User: The target is bacterial L-rhamnose mutarotase: MKRKASIMFVHQDKYEEYKQRHDDIWPEMAEALKAHGAHHYSIFLDEETGRLFAYLEIEDEEKWRKMADTEVCQRWWKSMAPLMKTNSDFSPVAIDLKEVFYLD

The starting antibody Fv, numbered sequentially along each chain, is: VH: QVQLLESGGKLVKPGGSLRLSCAASGFTFSDSSMIWIRQAPGKGLEWISYIFGRSNVKIYADSLMGRFTISRDNAKNSLYLQMNSLRTEDTAVYYCARDSFNNDDDDDTPEYSVHWGQGTLVTVSS VL: DIVMTQSPLSLPVTPGEPASISCRSSQSLLGSGGTVLVEWYLQKPGQSPQLLIYLNSYRASGVPDRFSGSGSGTDFTLKISRVEAEDAGVYYCMQFSPYGYTFGGGTKVEIK

Predicted complex (target, then binder):
């Protein structure tokens, strides 16, 4: 499995709502994430900056890339767009991070 | 400035086909989600189809029964609706629309918007 | 598809009075994480529809604060705290869920 990390951005007054929506994640969204090979998916918030640090492990990059092409992911992105910085297609603005250390 | 202009509406006979166009300007078309909606004379709004930006995932109203196809040409900034096996109940003004959020980096108040075209009339009659 | 049923079909209102428009879905929308993809639109005579409320309760840009949306599950409400003459037109609810997009049948608001 490959480890992936990224930074996304939640608006300052939306922290509680962002957490609430993930606590109540749509069952279909959770199923789609797992079906596309996601494991150990965590999102951490830096409350001073609004940065979200996402970490997950994926089975396969091609399989994972197809997650964005699903109807449920597109609907999820649209639903989350008011809470965070997004592109015009509702996808989150995201910065991919380079892994610089791993200890098994 | 966002502009959407529908065209191609005309009188067609039942069982016929028609292709509608929506010319878009004032935004990055290829990243934008686009919608077709119709309104029969004197009636309410009816959603037809949605195409997501970038992914090009497409969804259709169940009532279409596979008769309509949404498509886009990003090089021409154009959205299309191919309508086949037309029925009299398909008579309506057809609108295209654009979904977007306008998020500033420092703004706590995101701006969701839906921009609508002016519509094109399709009449299905013998 | 989910059916969105609006009431009343017609709503005559005196300027300055409150108005309330109801929309009911044929299935619960709670499975969408408690916040539902419900929008409210106004179509003034001879115009394309305009967005008033998105995500059940957020006002669109430029919409006066006299408009508010609320609800959950199957029952959703648009309220206008003090109706003005420019508020006349047909109001539509719409849902966006795993079951697709559907509009309500509309509520005509008339200023008396």
């Amino acid at each position: 499995m490959k480890r992936k990390a990224s930074i996304m951005f939640v608006h300052q007054d939306k922290y509680e709502e962002y957490k609430q929506r993930h606590d109540d994640i749509w069952p279909e969204m959770a199923e789609a994430l797992k079906a596309h090979g996601a494991h150990h998916y965590s999102i951490f918030l830096d409350e001073e900056t609004g940065r979200l640090f996402a970490y997950l492990e994926i089975e396969d990059e091609e399989k994972w890339r197809k997650m964005a092409d699903t109807e449920v992911c597109q609907r999820w992105w649209k639903s989350m767009a008011p809470l965070m910085k997004t592109n015009s297609d509702f996808s989150p603005v995201a910065i991919d991070l380079k892994e610089v250390f791993y200890l098994d | 400035q966002v502009q959407l202009l529908e065209s191609g509406g005309k009188l067609v006979k039942p069982g016929g086909s028609l292709r509608l166009s929506c010319a878009a300007s004032g935004f990055t078309f290829s990243d934008s989600s686009m919608i077709w909606i119709r309104q029969a004379p004197g009636k309410g709004l009816e959603w037809i189809s949605y195409i997501f930006g970038r992914s090009n995932v497409k969804i259709y109203a169940d009532s279409l029964m596979g008769r309509f196809t949404i498509s886009r040409d990003n090089a021409k900034n154009s959205l299309y609706l191919q309508m086949n096996s037309l029925r009299t109940e398909d008579t309506a003004v057809y609108y295209c629309a654009r979904d977007s959020f306008n998020n500033d980096d420092d703004d706590d108040t995101p701006e969701y918007s839906v921009h609508w075209g002016q519509g094109t009339l399709v009449t299905v009659s013998s | 598809d989910i059916v969105m049923t609006q009431s009343p079909l017609s709503l005559p209102v005196t300027p300055g009075e409150p108005a309330s428009i109801s929309c009911r879905s044929s299935q619960s929308l709670l499975g969408s994480g408690g916040t539902v993809l419900v929008e409210w639109y106004l179509q003034k005579p001879g115009q394309s529809p305009q967005l008033l409320i998105y995500l059940n309760s957020y006002r669109a840009s430029g919409v006066p604060d006299r408009f508010s949306g609320s609800g959950s599950g199957t029952d959703f409400t648009l309220k206008i705290s003090r109706v003005e003459a420019e508020d006349a037109g047909v109001y539509y609810c719409m849902q966006f869920s795993p079951y697709g997009y559907t509009f309500g049948g509309g509520t005509k608001v008339e200023i008396k």

Model: Every structure and binding outcome here comes from computation, not from experiment.

User: The first step pairs heavy p.Asp99Phe in CDR-H3 with light p.Leu55Tyr in CDR-L2. What happens?

Model: Heavy Asp99 forms a salt bridge with target Lys78, and light Leu55 rests against target Pro82. The predicted effect is negative, so the starting design remains the running best. The variant cannot be placed reliably on the target, leaving its contacts unknown. Losing the charge pair or crowding the interface with two rings could be responsible, but the substitutions cannot be judged separately.

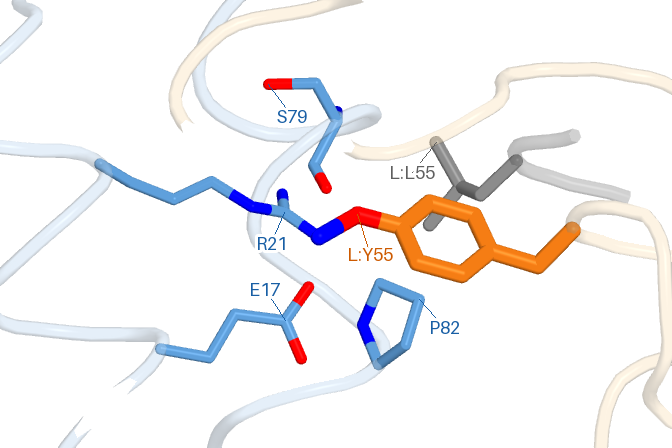
Light p.Leu55Tyr, with the old side chain in gray, the new one in orange, and target Glu17, Arg21, Ser79 and Pro82 in blue. Throughout, dashed lines are the polar contacts of just the one model drawn; the text follows the consensus of the predictions, so the two can differ.

User: What about light p.Tyr101Phe in CDR-L3?

Model: The tyrosine only grazes target Lys78. The predicted effect is neutral, and the substitution is not kept. Phenylalanine brushes target Arg75 instead, so the hydroxyl seems to matter little in this design.

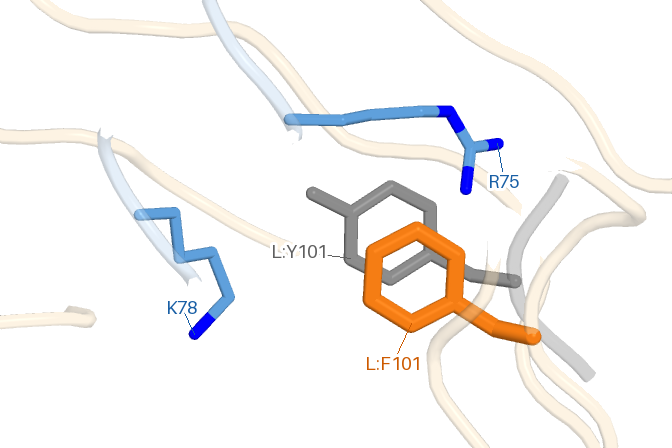
Light p.Tyr101Phe with target Arg75 and Lys78.

User: And heavy p.Asn103His in CDR-H3?

Model: The asparagine hydrogen-bonds to target His11, Thr86 and the Met84 backbone. Here too the predicted effect is neutral, so asparagine stays. Histidine lies against target Thr86 and Asn87 and bonds to their backbones. Elsewhere, heavy Tyr50 gains a hydrogen bond to target Lys78, while light Tyr58 loses one to target Glu17. This looks like an even trade of polar contacts.

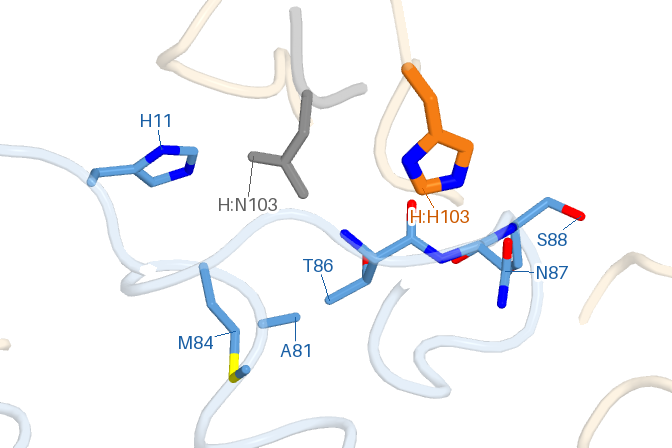
Heavy p.Asn103His with target His11, Met84, Thr86 and Asn87.

User: What does light p.Gly33Asp do in CDR-L1?

Model: The glycine makes only faint contact with target Asp24 and Trp26. The predicted effect is positive, and this becomes the running best. Aspartate forms a salt bridge with target Arg21, hydrogen-bonds to Trp26, and fits against both and Asp24. Its backbone also bonds to target Gln20 and the Asp24 backbone. An acid facing the arginine probably anchors the loop. Among shifts elsewhere, heavy Phe101 gains a backbone hydrogen bond with target Ser88.

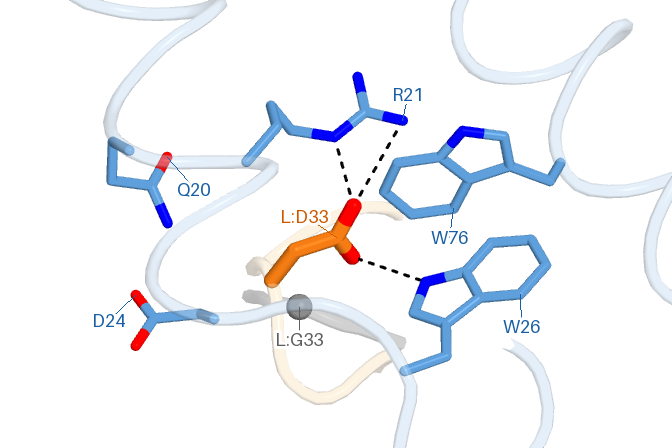
Light p.Gly33Asp with target Gln20, Arg21, Asp24 and Trp26.

User: How does light p.Thr35Val fare, in the same loop?

Model: The threonine sits against target Arg21. With a neutral predicted effect, the running best is unchanged. Valine has a similar shape and keeps that contact, which suggests the hydroxyl is dispensable.

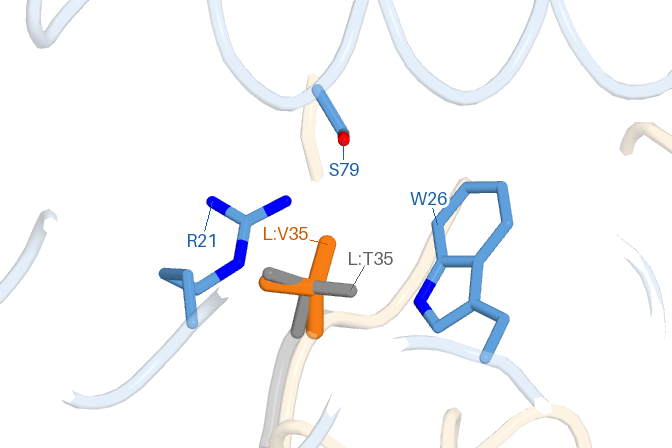
Light p.Thr35Val with target Arg21, Trp26 and Ser79.

User: The next step is heavy p.Arg54Pro in CDR-H2. What follows?

Model: In the running best, this arginine just skims target Asp69 and Asp89, although it forms a salt bridge with Asp89 in the starting design. The predicted effect is strongly negative, so arginine stays. No dependable model of the complex emerges. Proline removes a positive charge near two acids and restricts the backbone, and either could hurt.

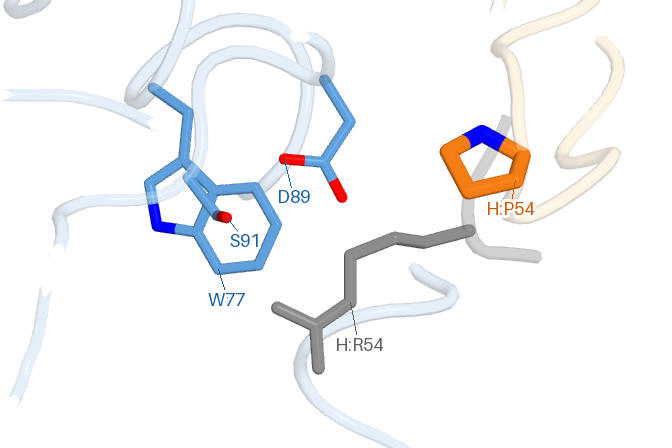
Heavy p.Arg54Pro with target Trp77, Asp89 and Ser91.

User: What about light p.Pro98Lys in CDR-L3?

Model: The proline leans on target Arg75. Replacing it has a positive predicted effect, and lysine joins the running best. It makes only glancing contact with target Glu28 and Arg75, while heavy Phe101 now reaches target Thr86. The local contacts do not explain the gain well. A freer backbone or attraction to nearby target acids may contribute.

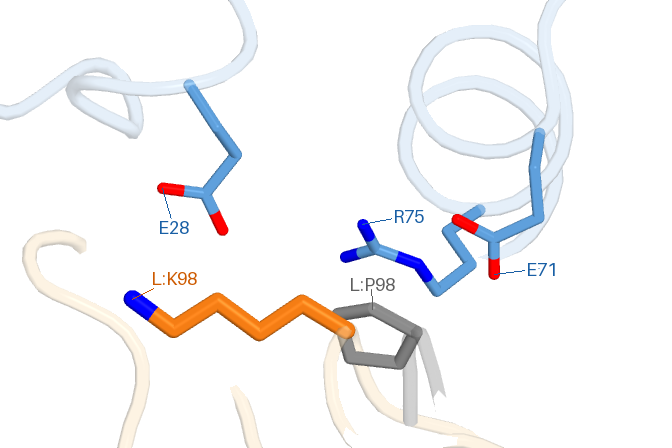
Light p.Pro98Lys with target Glu28, Glu71 and Arg75.

User: What if heavy p.Arg54Lys comes together with light p.Lys98Pro?

Model: Heavy Arg54 now has a salt bridge with target Asp89, and light Lys98 brushes target Glu28 and Arg75. The pair's predicted effect is strongly negative, and neither is kept. Heavy Lys54 preserves the salt bridge, light Pro98 settles back on target Arg75, and heavy Phe101 loses target Thr86. Undoing the previous gain probably accounts for part of the drop. Lysine may also be an imperfect stand-in for arginine, but this step does not isolate that.

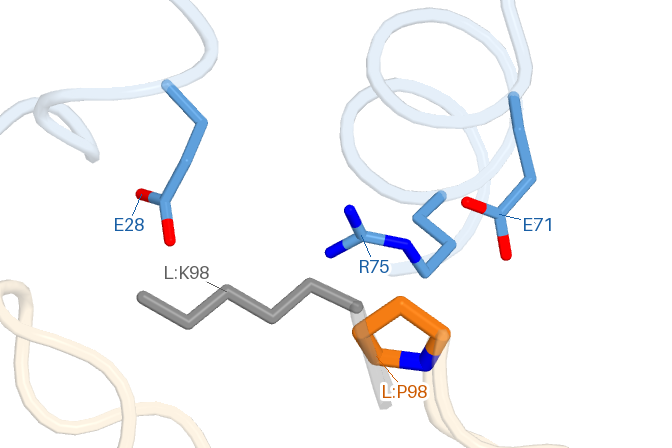
Light p.Lys98Pro with target Glu28, Glu71 and Arg75.

User: And light p.Asp33Ser?

Model: The aspartate engages target Gln20, Arg21, Asp24 and Trp26. The predicted effect is negative, so it remains in place. Serine makes no lasting contact with the target, and heavy Phe101 loses its links to target Thr86 and Ser88. Like glycine, serine presumably lacks the charge and reach to hold this patch.

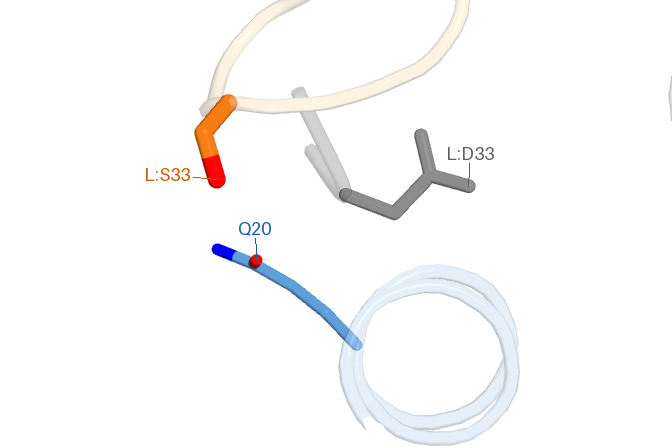
Light p.Asp33Ser with target Gln20, the old binder overlaid on the new pose.

User: What comes of heavy p.Ser33Asn in CDR-H1 with heavy p.Phe101Tyr in CDR-H3?

Model: Heavy Ser33 grazes target Gln74. Heavy Phe101 lies against target Ala81, Thr86 and Phe90 and shares a backbone hydrogen bond with Ser88. Together the substitutions have a positive predicted effect, and both enter the running best. Tyrosine keeps those contacts, adds packing against target Ser88, and hydrogen-bonds to the Ala81 backbone. Asparagine lightly touches target Gln74, Asp89 and Phe90, and heavy Arg54 gains a hydrogen bond to target Ser91. Adding a hydroxyl while preserving the ring is a plausible benefit, though the credit belongs to the pair.

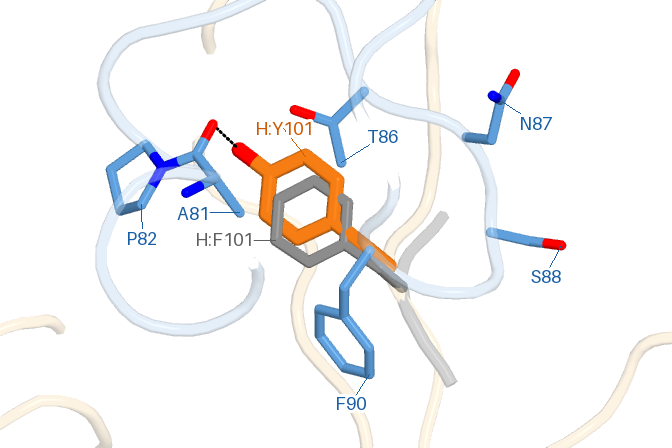
Heavy p.Phe101Tyr with target Ala81, Thr86, Ser88 and Phe90.

User: How about heavy p.Ile59Asn in CDR-H2 with heavy p.Asp108Leu in CDR-H3?

Model: Heavy Ile59 rests on target Glu71, while heavy Asp108 has no consistent target partner. The predicted effect is strongly negative, and both substitutions are dropped. Asparagine hardly reaches Glu71, and leucine finds no partner either. Heavy Tyr50 loses a hydrogen bond to target Lys78, and heavy Tyr101 and Asn103 lose packing against target Thr86. The cause could be lost isoleucine packing, a disturbed CDR-H3, or both.

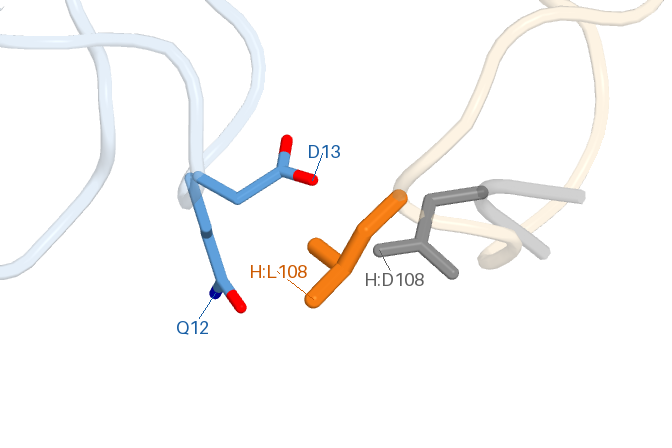
Heavy p.Asp108Leu with target Gln12 and Asp13, the old binder overlaid on the new pose.

User: What does heavy p.Val57Thr do in CDR-H2?

Model: The valine sits against target Asp69. This step's predicted effect is positive, making it the running best. Threonine hydrogen-bonds to the Asp69 backbone, so a hydroxyl on a similarly sized side chain likely suits this polar spot. Heavy Tyr112 also gains packing on target Lys78 and a bond to its backbone, while heavy Tyr50 loses its bond to that lysine and heavy Asn103 loses packing on target Thr86.

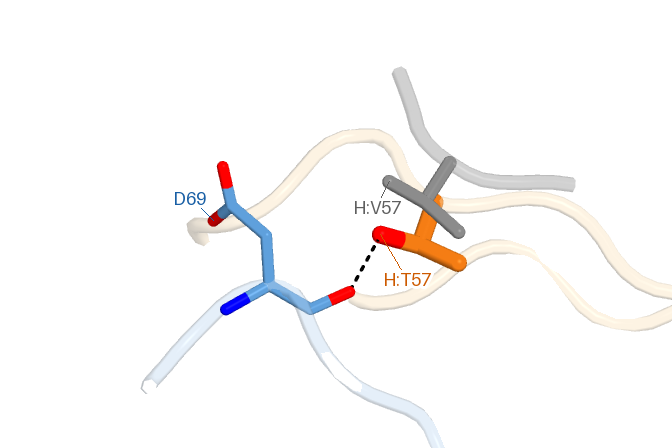
Heavy p.Val57Thr with target Asp69.

User: And heavy p.Arg98Glu, at the base of CDR-H3?

Model: The arginine has only marginal contact with target Ser88. Reversing its charge has a negative predicted effect, so arginine stays. Glutamate makes no stable target contact, and so small a loss hardly explains the result. The arginine may help support the shape of this already acidic loop.

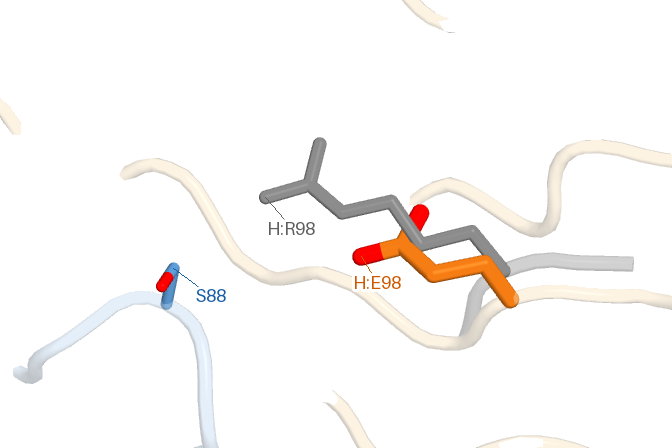
Heavy p.Arg98Glu with target Ser88.

User: What does light p.Thr35Val do on the current running best?

Model: The threonine now touches target Ser79 as well as Arg21. The predicted effect is again neutral, and threonine is retained. Valine keeps only Arg21, suggesting that the Ser79 contact adds little.

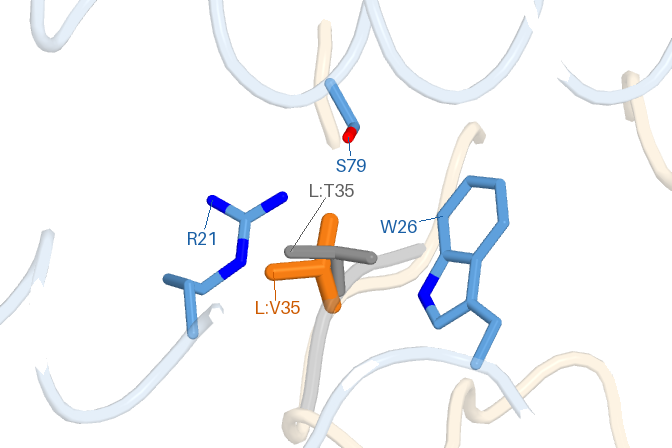
Light p.Thr35Val alongside target Arg21, Trp26 and Ser79.

User: What happens with heavy p.Tyr101Phe plus light p.Asp33Gln?

Model: Heavy Tyr101 nestles among target Ala81, Thr86, Ser88 and Phe90, and light Asp33 holds the patch around target Arg21 and Trp26. The predicted effect is strongly negative, so neither substitution carries forward. Phenylalanine keeps some packing and the backbone bond with target Ser88 but loses the bond to Ala81. Glutamine exchanges the whole aspartate network for a hydrogen bond to target Arg75, and neighboring light Ser32 loses its bonds to the target Asp24 and Ile25 backbones. Given the serine result, losing the aspartate probably contributes, while the hydroxyl's share is unresolved.

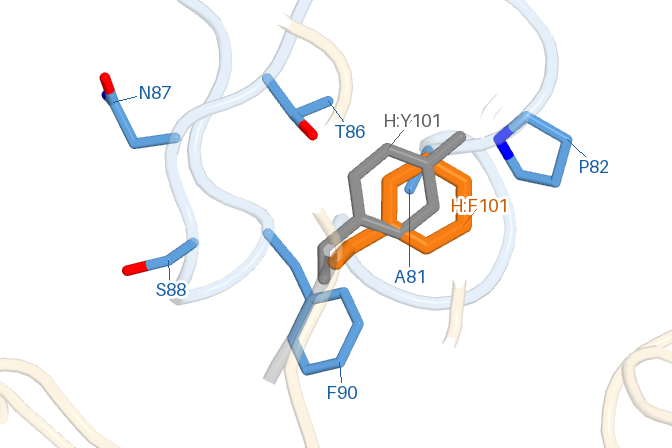
Heavy p.Tyr101Phe with target Ala81, Pro82, Thr86, Ser88 and Phe90.

User: How does heavy p.Thr109Glu in CDR-H3 fare with light p.Thr35Val?

Model: Heavy Thr109 has no persistent target contact, and light Thr35 touches target Arg21 and Ser79. The running best stands, because the predicted effect is neutral. Glutamate also stays unengaged, and valine again keeps only Arg21, so both substitutions appear tolerated.

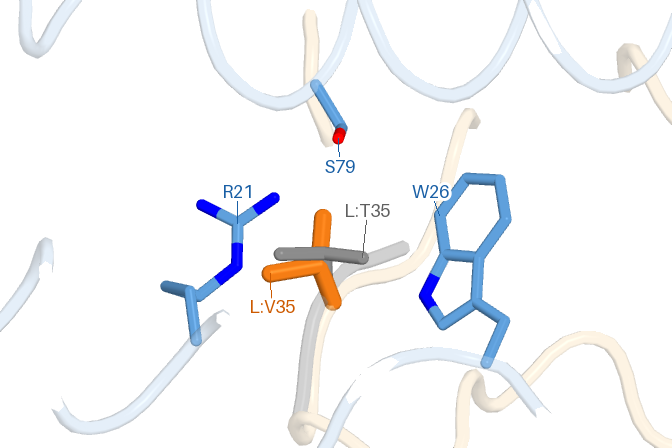
Light p.Thr35Val shown with target Arg21, Trp26 and Ser79.

User: What about heavy p.Asp99Gly with light p.Tyr58Leu in CDR-L2?

Model: Heavy Asp99 pairs with target Lys78 and lies against Phe90, while light Tyr58 rests on target Pro82. The predicted effect is strongly negative, and both are discarded. The modelled complex is too uncertain to give new contacts. As in the first step, the substitutions remove the acid facing Lys78 and alter a partner of Pro82, so either change could be the cause.

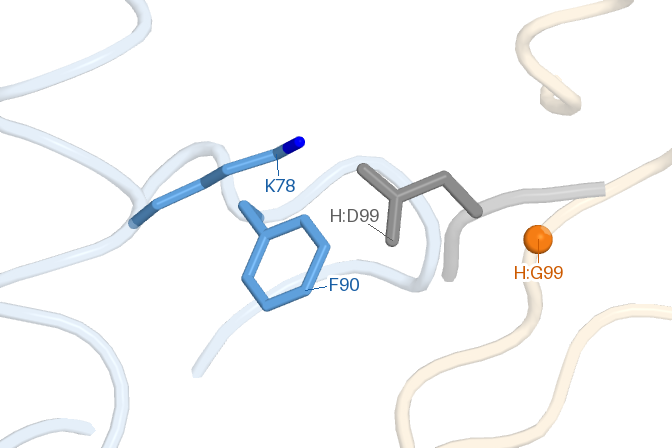
Heavy p.Asp99Gly with target Lys78 and Phe90.

User: Which design comes out best overall?

Model: It carries heavy p.Ser33Asn, p.Val57Thr and p.Phe101Tyr with light p.Gly33Asp and p.Pro98Lys. Relative to the start, the combined predicted effect is strongly positive, and the interface is modelled with confidence.

Its sequence is: VH: QVQLLESGGKLVKPGGSLRLSCAASGFTFSDSNMIWIRQAPGKGLEWISYIFGRSNTKIYADSLMGRFTISRDNAKNSLYLQMNSLRTEDTAVYYCARDSYNNDDDDDTPEYSVHWGQGTLVTVSS VL: DIVMTQSPLSLPVTPGEPASISCRSSQSLLGSDGTVLVEWYLQKPGQSPQLLIYLNSYRASGVPDRFSGSGSGTDFTLKISRVEAEDAGVYYCMQFSKYGYTFGGGTKVEIK

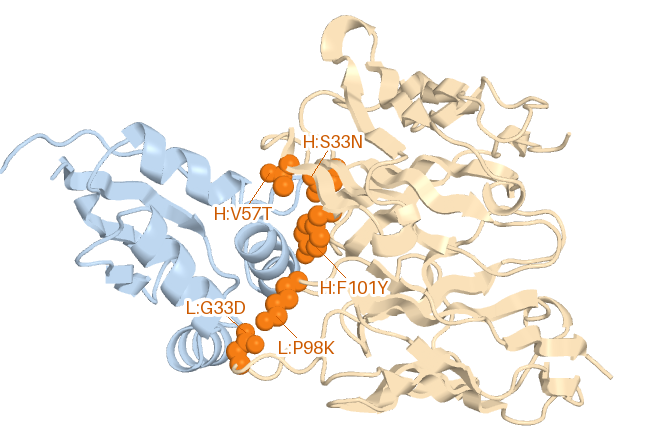
The whole final complex, with the target in pale blue, the binder in pale orange, and side chains that differ from the start as orange spheres.

User: What does this target want from a binder?

Model: The predictions most clearly favor a short acid at light 33, facing target Arg21 and Trp26, where aspartate beats both glycine and serine. Single substitutions also favor threonine over valine at heavy 57, bonding to the target Asp69 backbone, and lysine over proline at light 98, for less obvious reasons.

With less certainty, because the evidence comes from paired substitutions, they favor tyrosine at heavy 101 against target Ala81 and Phe90, accompanied by asparagine at heavy 33. The same caution applies to an acid at heavy 99 for target Lys78, isoleucine at heavy 59 against target Glu71, and the nonpolar surfaces of light Leu55 and Tyr58 on target Pro82.

The predictions also favor keeping arginine at heavy 54, near target Asp89, and at heavy 98. Valine at light 35, phenylalanine at light 101, histidine at heavy 103 and glutamate at heavy 109 appear tolerated but offer no predicted gain. The changes they argue against are proline at heavy 54, charge reversal at heavy 98, and removal of the acids facing target Arg21 and, probably, Lys78.